Client: The target is a DUF2314 domain-containing protein from Aeromonas: MKPYKLTNAEEKAAAFPNTFKLPDAEARASLGPGIYAKLGFEPCIENCPTERMWVLVLNRLEGQPYLYEGILKNDPEFFPPEMLSCYDVVHFSPEHILDILRP

The starting antibody Fv, numbered sequentially along each chain, is: VH: EVQLVQSGAEVKKPGASVKVSCKASGYTNTNYSIHWVRQAPGQGLEWIGYIPPINGTTTYRRKFQGRVTMTADTSTSTVYMELSSLRSEDTAVYYCARNDTDTGAFDYWGQGTLVTVSS VL: DVQVTQSPSSLSASVGDRVTITCRSSQSIDPGLLALELSWYLHKPGKAPQLLIYEGSNRASGVPDRFSGSGSGTDFTLTISSLQPEDFATYYCQQDIGRQRTFGQGTKVEIK

Predicted complex (target, then binder):
């Protein structure tokens, strides 16, 4: 079992349309190496809050189940280091993307 | 209104311990971590460490490891920082600050607590 | 340990001047990383510090437009485009590297 789940940002935006905005679906589907995506990391620890952190995209994947492979670029505060740390590999898809930063 | 209210000033002798409290209000205490920062007279800001109240997984600056303990009481929305084996160079104003993990920055600060260590 | 050095340590300037403060880390944050782990604070005597800039360039709520942040890697800049009398304060940058927060030594800005 993974130490976390990723927030489904598309579901969150649909549930809170007046207060929560996503990058366009086209933008979220077109990331490549060197772009940053903000993801919500939901700990599989009871009563732990979601932590929103940046992931540097390294690769676009060809197959299922994920479109992107990246590395975590923030140090988590709510995860013990052995569960999730900066530079850990993260797999994700367009529905997980809360925000995009293009350097 | 987000507020962090700290306990009052303390005077201690070298070798003693001090425990400073920081009571949070105006937000859900368990959703943010509390960091501690101090400023000695004539000096800059110095980070001490942090505690996320929900799970108590503390991280301390290396120079304080072994002398500092941070704890949280979620029922009272209060975090504590205890510094032991006090020395005169520990004289400082001690601040608690809320870290917003979304921005990585300290958006709300307590009023500060002066701790004076003198023989 | 990471060292964070601010430049200058102090300065004097007139109301209306453009003021630039730099913050340099002894260790590079990943060269491709934006200033995601860098923030700026204002501190006046007798008051708690106040957040000005987060993630290198984003102004905190209520912070005037004259404050701006920029930079990446090891070099970051806070600019005050037109100094005002209330901007007399000490300014600190802070970096988060390896779960450790490090403040610069501070820059004292004095109004002439």
């Amino acid at each position: 079992m993974k130490p976390y789940k990723l927030t489904n940002a598309e579901e969150k935006a649909a549930a809170f349309p007046n207060t929560f905005k996503l990058p366009d679906a086209e933008a979220r589907a077109s990331l490549g190496p060197g772009i940053y995506a903000k993801l919500g990391f939901e700990p599989c620890i009871e009563n732990c809050p979601t932590e929103r952190m940046w992931v540097l995209v390294l690769n676009r994947l060809e197959g299922q189940p994920y479109l992107y492979e990246g590395i975590l670029k923030n140090d988590p505060e709510f995860f013990p280091p052995e569960m999730l740390s900066c530079y850990d590999v993260v797999h994700f898809s367009p529905e997980h993307i809360l925000d995009i930063l293009r350097p | 209104e987000v507020q962090l209210v700290q306990s009052g000033a303390e005077v201690k002798k070298p070798g003693a311990s001090v425990k400073v409290s920081c009571k949070a209000s105006g937000y859900t205490n368990t959703n943010y971590s509390i960091h501690w920062v101090r400023q000695a007279p004539g000096q800059g800001l110095e980070w001490i460490g942090y505690i996320p109240p929900i799970n108590g997984t503390t991280t301390y600056r290396r120079k304080f490891q072994g002398r500092v303990t941070m704890t949280a009481d979620t029922s009272t929305s209060t975090v504590y920082m205890e510094l032991s084996s006090l020395r005169s160079e520990d004289t400082a104003v001690y601040y608690c600050a809320r870290n917003d993990t979304d921005t990585g920055a300290f958006d709300y600060w307590g009023q500060g607590t002066l701790v004076t260590v003198s023989s | 340990d990471v060292q964070v050095t601010q430049s200058p340590s102090s300065l004097s300037a007139s109301v209306g001047d453009r003021v630039t403060i730099t913050c340099r880390s002894s260790q590079s944050i990943d060269p491709g990383l934006l200033a995601l782990e860098l923030s700026w604070y204002l501190h006046k005597p007798g008051k708690a510090p106040q957040l000005l800039i987060y993630e290198g360039s984003n102004r905190a709520s209520g912070v005037p437009d004259r404050f701006s942040g920029s930079g990446s890697g090891t070099d970051f800049t806070l600019t005050i485009s037109s100094l005002q009398p209330e901007d007399f304060a000490t300014y600190y940058c802070q970096q988060d590297i390896g779960r450790q927060r490090t403040f610069g030594q501070g820059t004292k800005v004095e109004i002439k």

Consultant: Every structure and binding outcome here comes from computation rather than experiment.

Client: The first trial pairs H:Thr101 to Phe with L:Arg99 to Val. The threonine contacts target Glu51, Glu77 and Phe78, while the arginine hydrogen-bonds to the target backbone at Pro76, Phe79 and Leu84. Does the pair leave binding unchanged?

Consultant: No, predicted binding drops sharply. No reliable pose emerges, and neither mutation can be singled out.

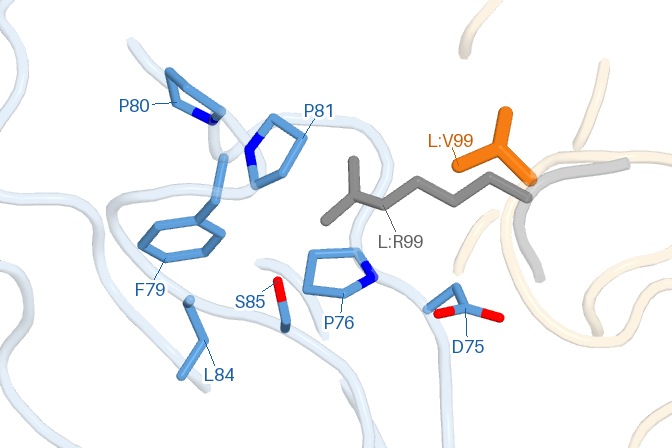
L:Arg99 to Val is overlaid on the earlier pose, with the old side chain gray, the new one orange and target residues, including Asp75, Pro76 and Phe79, blue. In every panel, a dashed line is a polar contact in that particular model; the description keeps to bonds found in a majority of the models.

Client: H:Pro52 rests against Phe78 (residues without a prefix are the target's). What does H:Pro52 to Val do to the strength of the complex?

Consultant: Nothing notable is predicted. Valine keeps that contact, which may suffice, although H:Ile54 and H:Asn55 lose theirs with Phe78.

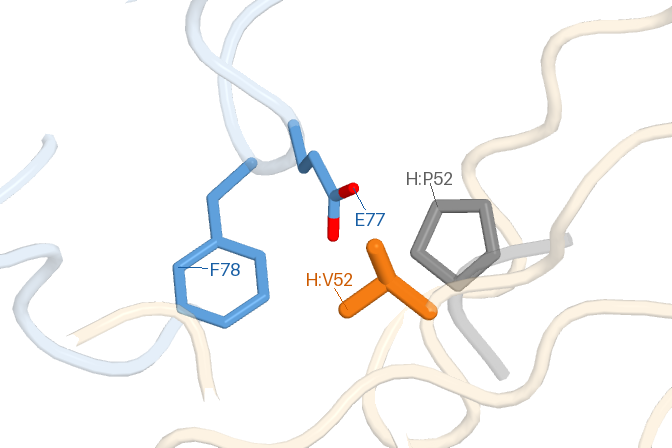
H:Pro52 to Val is shown beside Glu77 and Phe78.

Client: In CDR-H3, H:Asp102 forms salt bridges with Lys38 and Arg52. Does H:Asp102 to Pro weaken binding?

Consultant: Yes, greatly, in the prediction. There is no dependable pose, but proline removes the charge and may distort the loop.

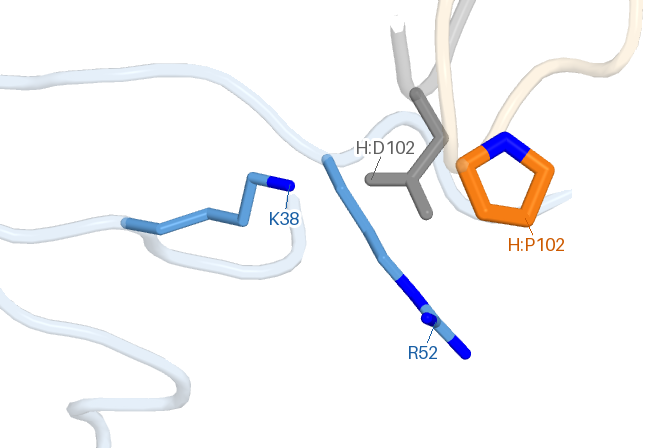
H:Asp102 to Pro is shown with Lys38 and Arg52.

Client: Does H:Asp102 to Ser, at that same salt-bridging position, make a better binder together with L:Leu36 to Ala? The leucine lies against Tyr36, Trp54 and Leu101.

Consultant: No, a worse one is predicted. Serine keeps a backbone hydrogen bond to Lys38 but neither salt bridge, and alanine reaches only Trp54. Either loss could matter.

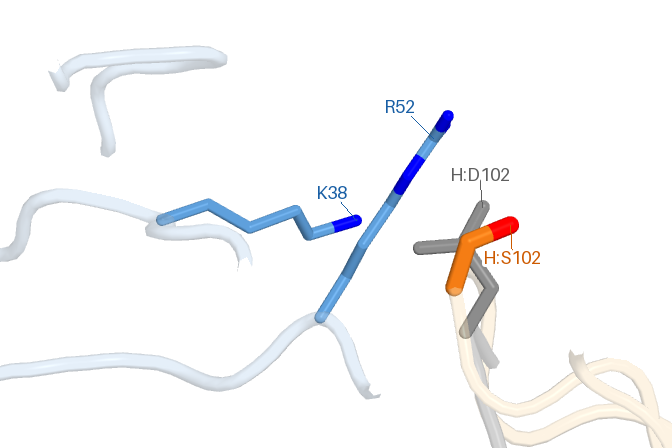
H:Asp102 to Ser appears beside Lys38 and Arg52.

Client: H:Tyr50 leans on Glu77, and L:Gly32 only grazes Tyr36. Do H:Tyr50 to Ala and L:Gly32 to Arg leave binding unchanged?

Consultant: No, computed binding goes down. Arginine adds a backbone hydrogen bond to Tyr36 and contact with Leu56, but alanine has no lasting partner. Losing the ring beside Glu77 may outweigh those gains, though the two effects are not separated.

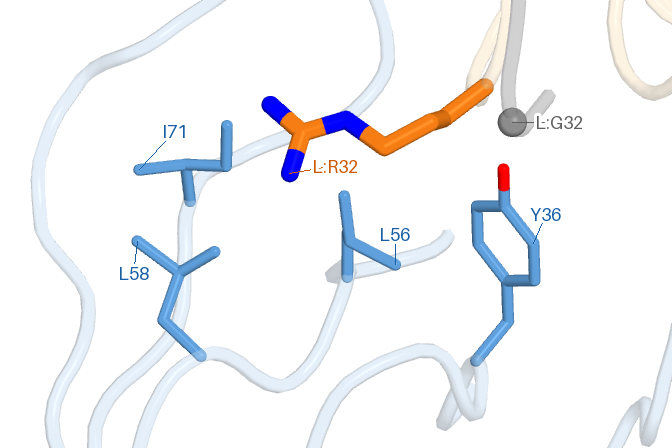
L:Gly32 to Arg is shown near Tyr36 and Leu56.

Client: What does L:Leu36 to Phe, on the Tyr36, Trp54 and Leu101 patch, do to the complex?

Consultant: It weakens the modelled complex. Phenylalanine keeps Trp54 and Leu101 but loses Tyr36, suggesting that shape matters here as well as hydrophobicity.

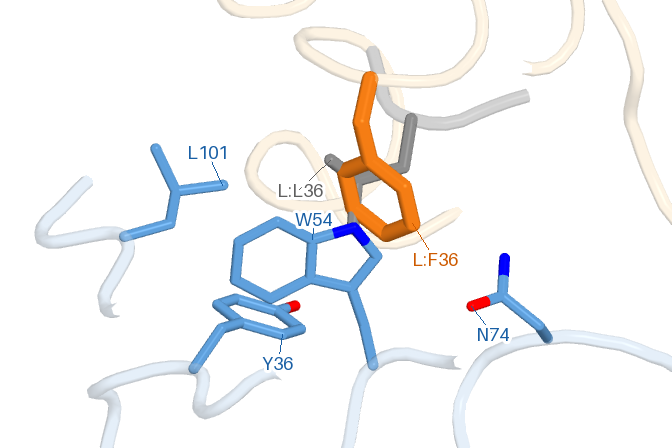
L:Leu36 to Phe appears among Tyr36, Trp54 and Leu101.

Client: Does L:Leu36 to Ile on that patch weaken binding when joined by L:Arg99 to His, at the position that grips the backbone around Pro76?

Consultant: Yes, predicted binding is far weaker, with no trustworthy pose. Histidine probably cannot span arginine's hydrogen bonds, but isoleucine's different branching could also contribute.

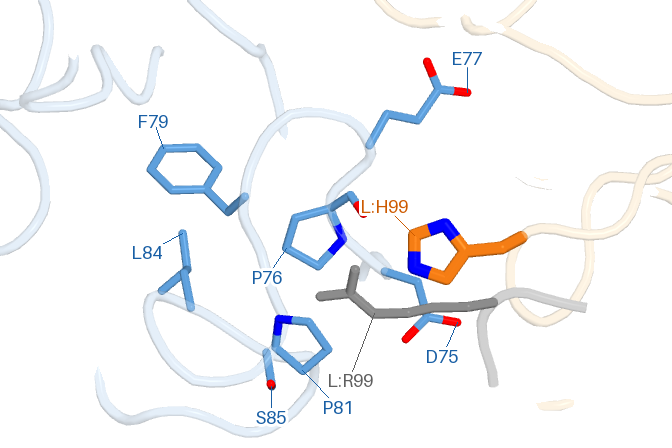
L:Arg99 to His is shown with Asp75, Pro76, Phe79 and Leu84.

Client: In CDR-H2, H:Asn55 hydrogen-bonds to the backbone of Phe78. Does H:Asn55 to Tyr make this a better binder?

Consultant: Yes, the predictions say so, and this variant replaces the start as the reference. Tyrosine nestles against Pro43, Ile45, Cys48, Phe79 and Pro80, a nonpolar surface that plausibly suits a large ring. H:Pro53 now meets Pro49 and Phe78, and H:Gly56 takes up a backbone bond to Phe78.

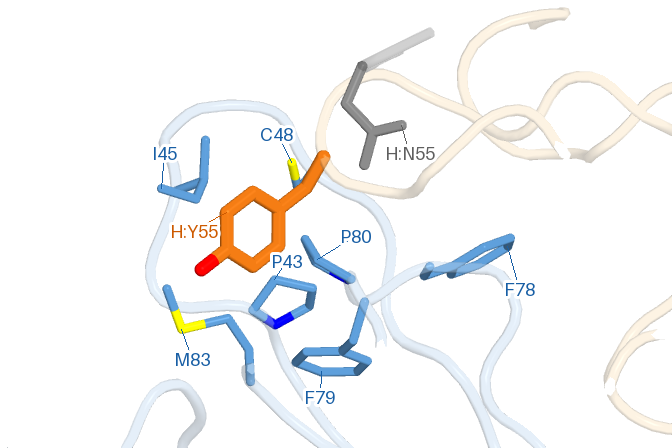
H:Asn55 to Tyr is shown near Pro43, Ile45 and Phe79, with the old binder overlaid on the new pose.

Client: Does H:Tyr55 to Leu, on that nonpolar surface, leave binding unchanged?

Consultant: No, predicted binding falls. Leucine touches Ile45, Cys48 and Phe78 but misses Pro43, Phe79 and Pro80, so the ring's reach seems to count.

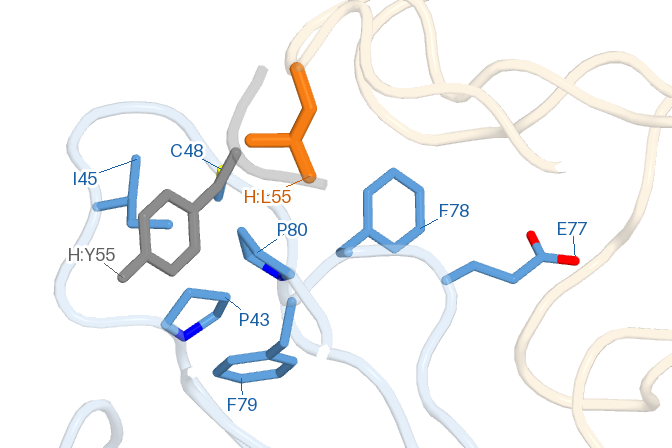
H:Tyr55 to Leu appears with Pro43, Ile45, Cys48 and Phe78.

Client: H:Thr101 sits against Glu51, Glu77 and Phe78. What does H:Thr101 to Ile do to the strength of the complex?

Consultant: It weakens it severely in the model. Only Phe78 stays in contact, and H:Asp102 loses its bridge to Lys38. A larger, nonpolar side chain probably fits poorly beside two carboxylates.

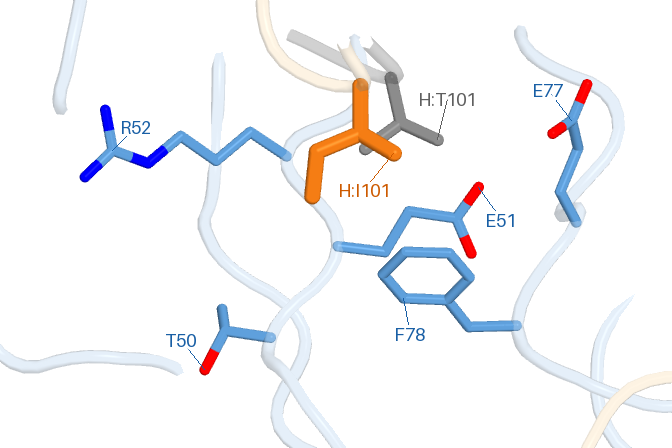
H:Thr101 to Ile is shown among Glu51, Glu77 and Phe78.

Client: In CDR-L1, L:Leu33 lies against Lys73. Does L:Leu33 to Thr weaken binding?

Consultant: No, it strengthens predicted binding and joins H:Tyr55 in the reference. Threonine hydrogen-bonds to Lys73, and its hydroxyl likely suits that charged neighbor better than a hydrocarbon does.

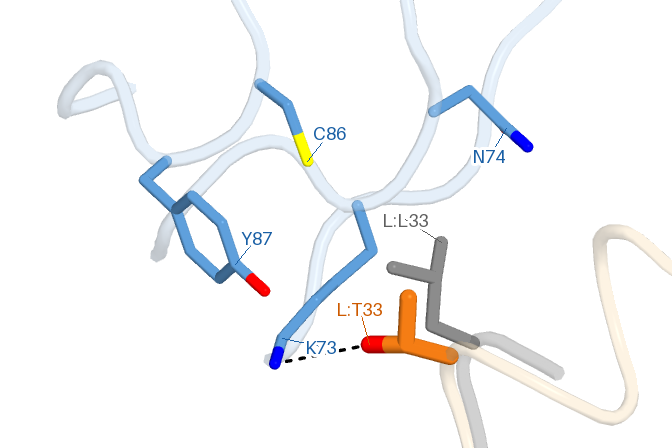
L:Leu33 to Thr appears near Lys73, Asn74 and Tyr87.

Client: H:Pro52 now just brushes Glu77, and L:Ile29 has no consistent target contact. Do H:Pro52 to Val and L:Ile29 to Glu make a better binder?

Consultant: No, a worse one is expected. Glutamate hydrogen-bonds to Tyr87 and valine meets Phe78, but H:Pro53 loses its packing and H:Tyr55 loses Pro43. Valine, tolerated earlier, may unsettle the loop now that it carries tyrosine.

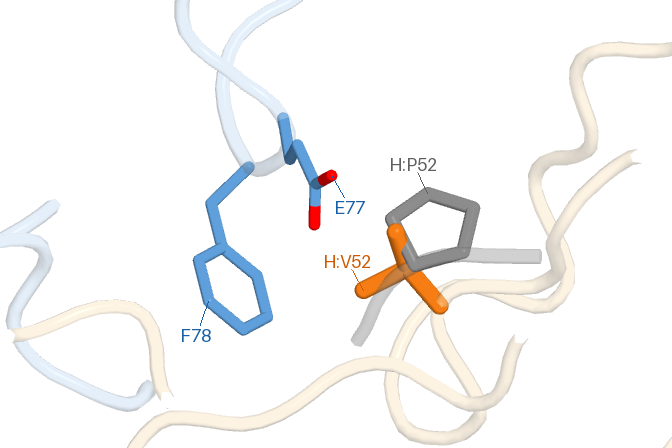
H:Pro52 to Val is shown with Glu77 and Phe78.

Client: L:Glu37 hydrogen-bonds to Asn74 but sits near the like-charged Asp75. Does L:Glu37 to Leu, combined with H:Pro52 to Val beside Glu77, leave binding unchanged?

Consultant: No, computed binding declines. Leucine hardly reaches Lys73 and Asn74, while valine contacts Glu77 and Phe78. H:Pro53 again loses Pro49 and Phe78, hinting at the same loop disturbance.

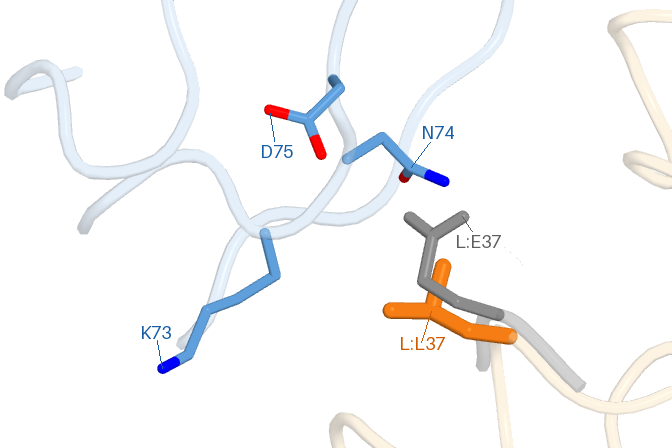
L:Glu37 to Leu appears beside Lys73, Asn74 and Asp75.

Client: H:Asn99 hydrogen-bonds to Glu77. What does H:Asn99 to Gly do to the complex?

Consultant: It is predicted to weaken it drastically, leaving no credible pose. Glycine removes a partner for Glu77 and may also loosen CDR-H3.

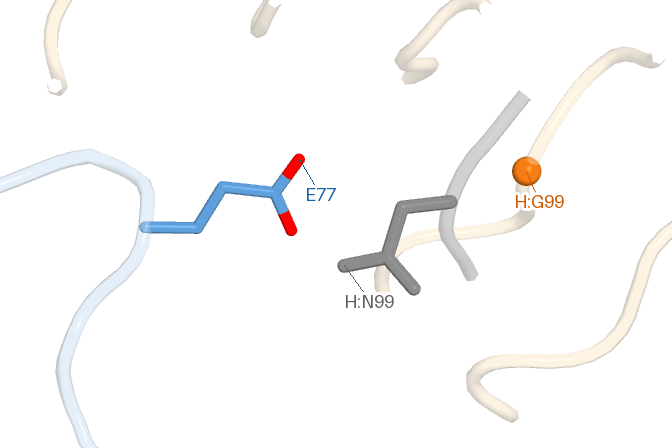
H:Asn99 to Gly is shown with Glu77.

Client: Does L:Glu37 to Leu alone, at the position bonded to Asn74, weaken binding?

Consultant: No, modelled binding looks unaffected, and the reference stays. Leucine makes little contact, so losing the hydrogen bond may be offset by relieving repulsion from Asp75. This points to H:Val52 as the liability when the two are paired.

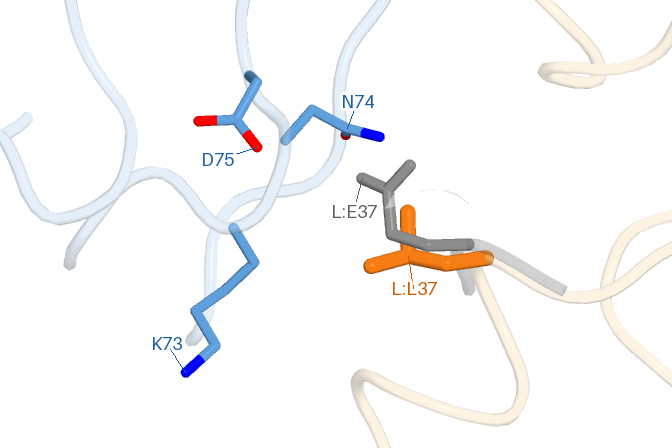
L:Glu37 to Leu is shown near Lys73, Asn74 and Asp75.

Client: Do L:Ile29 to Glu and L:Glu37 to Leu together make a better binder? The isoleucine has no regular partner, while L:Glu37 bonds to Asn74 near Asp75.

Consultant: Yes, predicted binding improves, and both enter the reference. L:Glu29 forms a salt bridge with Lys73 and a hydrogen bond to Tyr87, although L:Thr33 gives up its bond to Lys73. L:Leu37 still only skims the target. Since it is neutral alone, the glutamate likely supplies the gain, but may need the other charge removed to do so.

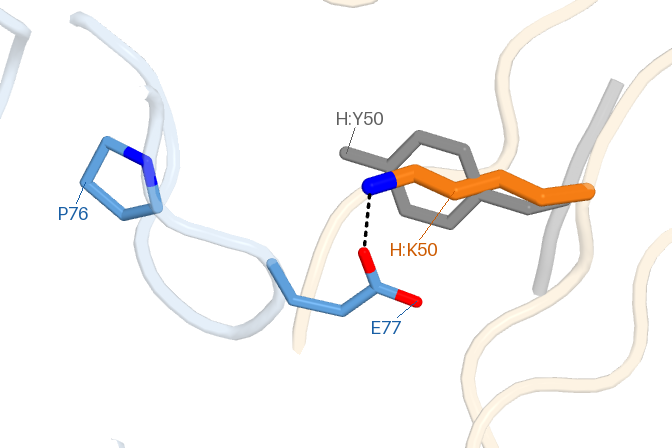
H:Tyr50 to Lys is shown beside Pro76 and Glu77.

Client: One trial comes just before that pair, on the reference that still has L:Ile29 and L:Glu37. There H:Tyr50 rests on Glu77. Does H:Tyr50 to Lys leave binding unchanged?

Consultant: No, predicted binding falls steeply, so it is not carried forward. Lysine keeps the contact and adds a salt bridge to Glu77, while H:Pro53 loses Pro49 and H:Tyr55 loses Pro43. The contacts do not fully explain so large a drop, though the ring may support CDR-H2. The pairing of L:Ile29 to Glu with L:Glu37 to Leu therefore retains H:Tyr50.

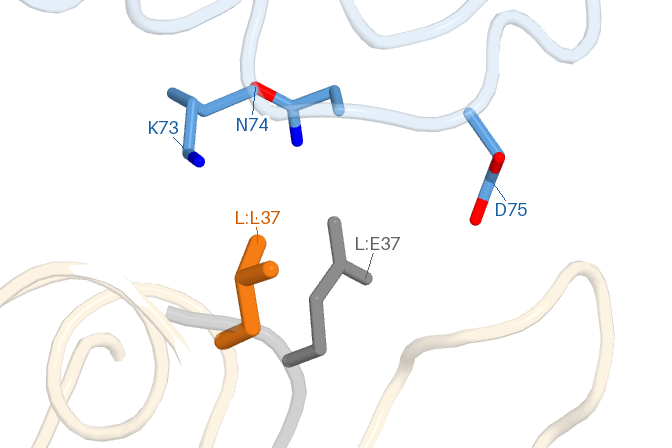
L:Glu37 to Leu, from its pairing with L:Ile29 to Glu, appears with Lys73, Asn74 and Asp75.

Client: Which design ranks highest overall?

Consultant: The one with H:Asn55 to Tyr, L:Leu33 to Thr, L:Ile29 to Glu and L:Glu37 to Leu, predicted to bind far better than the start: VH: EVQLVQSGAEVKKPGASVKVSCKASGYTNTNYSIHWVRQAPGQGLEWIGYIPPIYGTTTYRRKFQGRVTMTADTSTSTVYMELSSLRSEDTAVYYCARNDTDTGAFDYWGQGTLVTVSS VL: DVQVTQSPSSLSASVGDRVTITCRSSQSEDPGTLALLLSWYLHKPGKAPQLLIYEGSNRASGVPDRFSGSGSGTDFTLTISSLQPEDFATYYCQQDIGRQRTFGQGTKVEIK

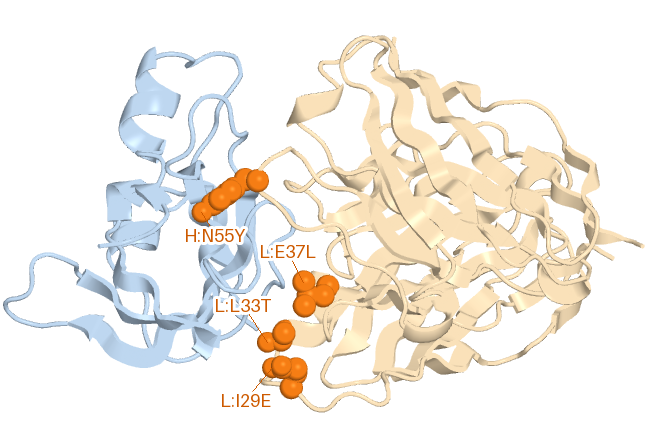
The final complex shows the target in pale blue and the binder in pale orange, with side chains that differ from the start as orange spheres.

Client: What does this target want from a binder?

Consultant: The predictions favor surrounding Glu77 with hydrogen bonds from H:Ser33, H:His35 and H:Asn99, the charge of L:Arg101 and the ring of H:Tyr50. They favor tyrosine at H:55 for the surface around Ile45 and Phe79, and leucine at L:36 against Tyr36, Trp54 and Leu101.

Acidic side chains suit the target's basic ones: H:Asp102 at Lys38 and Arg52, L:Glu55 at Lys38, and L:Glu29 and L:Asp30 at Lys73. Small, polar threonines are preferred at H:101 and L:33. L:Arg99 looks worth keeping beside Asp75 and Pro81, though it is only changed in pairs.

The predictions argue against larger hydrophobic residues at H:101, proline at H:102, glycine at H:99, valine at H:52 once H:Tyr55 is present, and trading the H:Tyr50 ring for a salt bridge.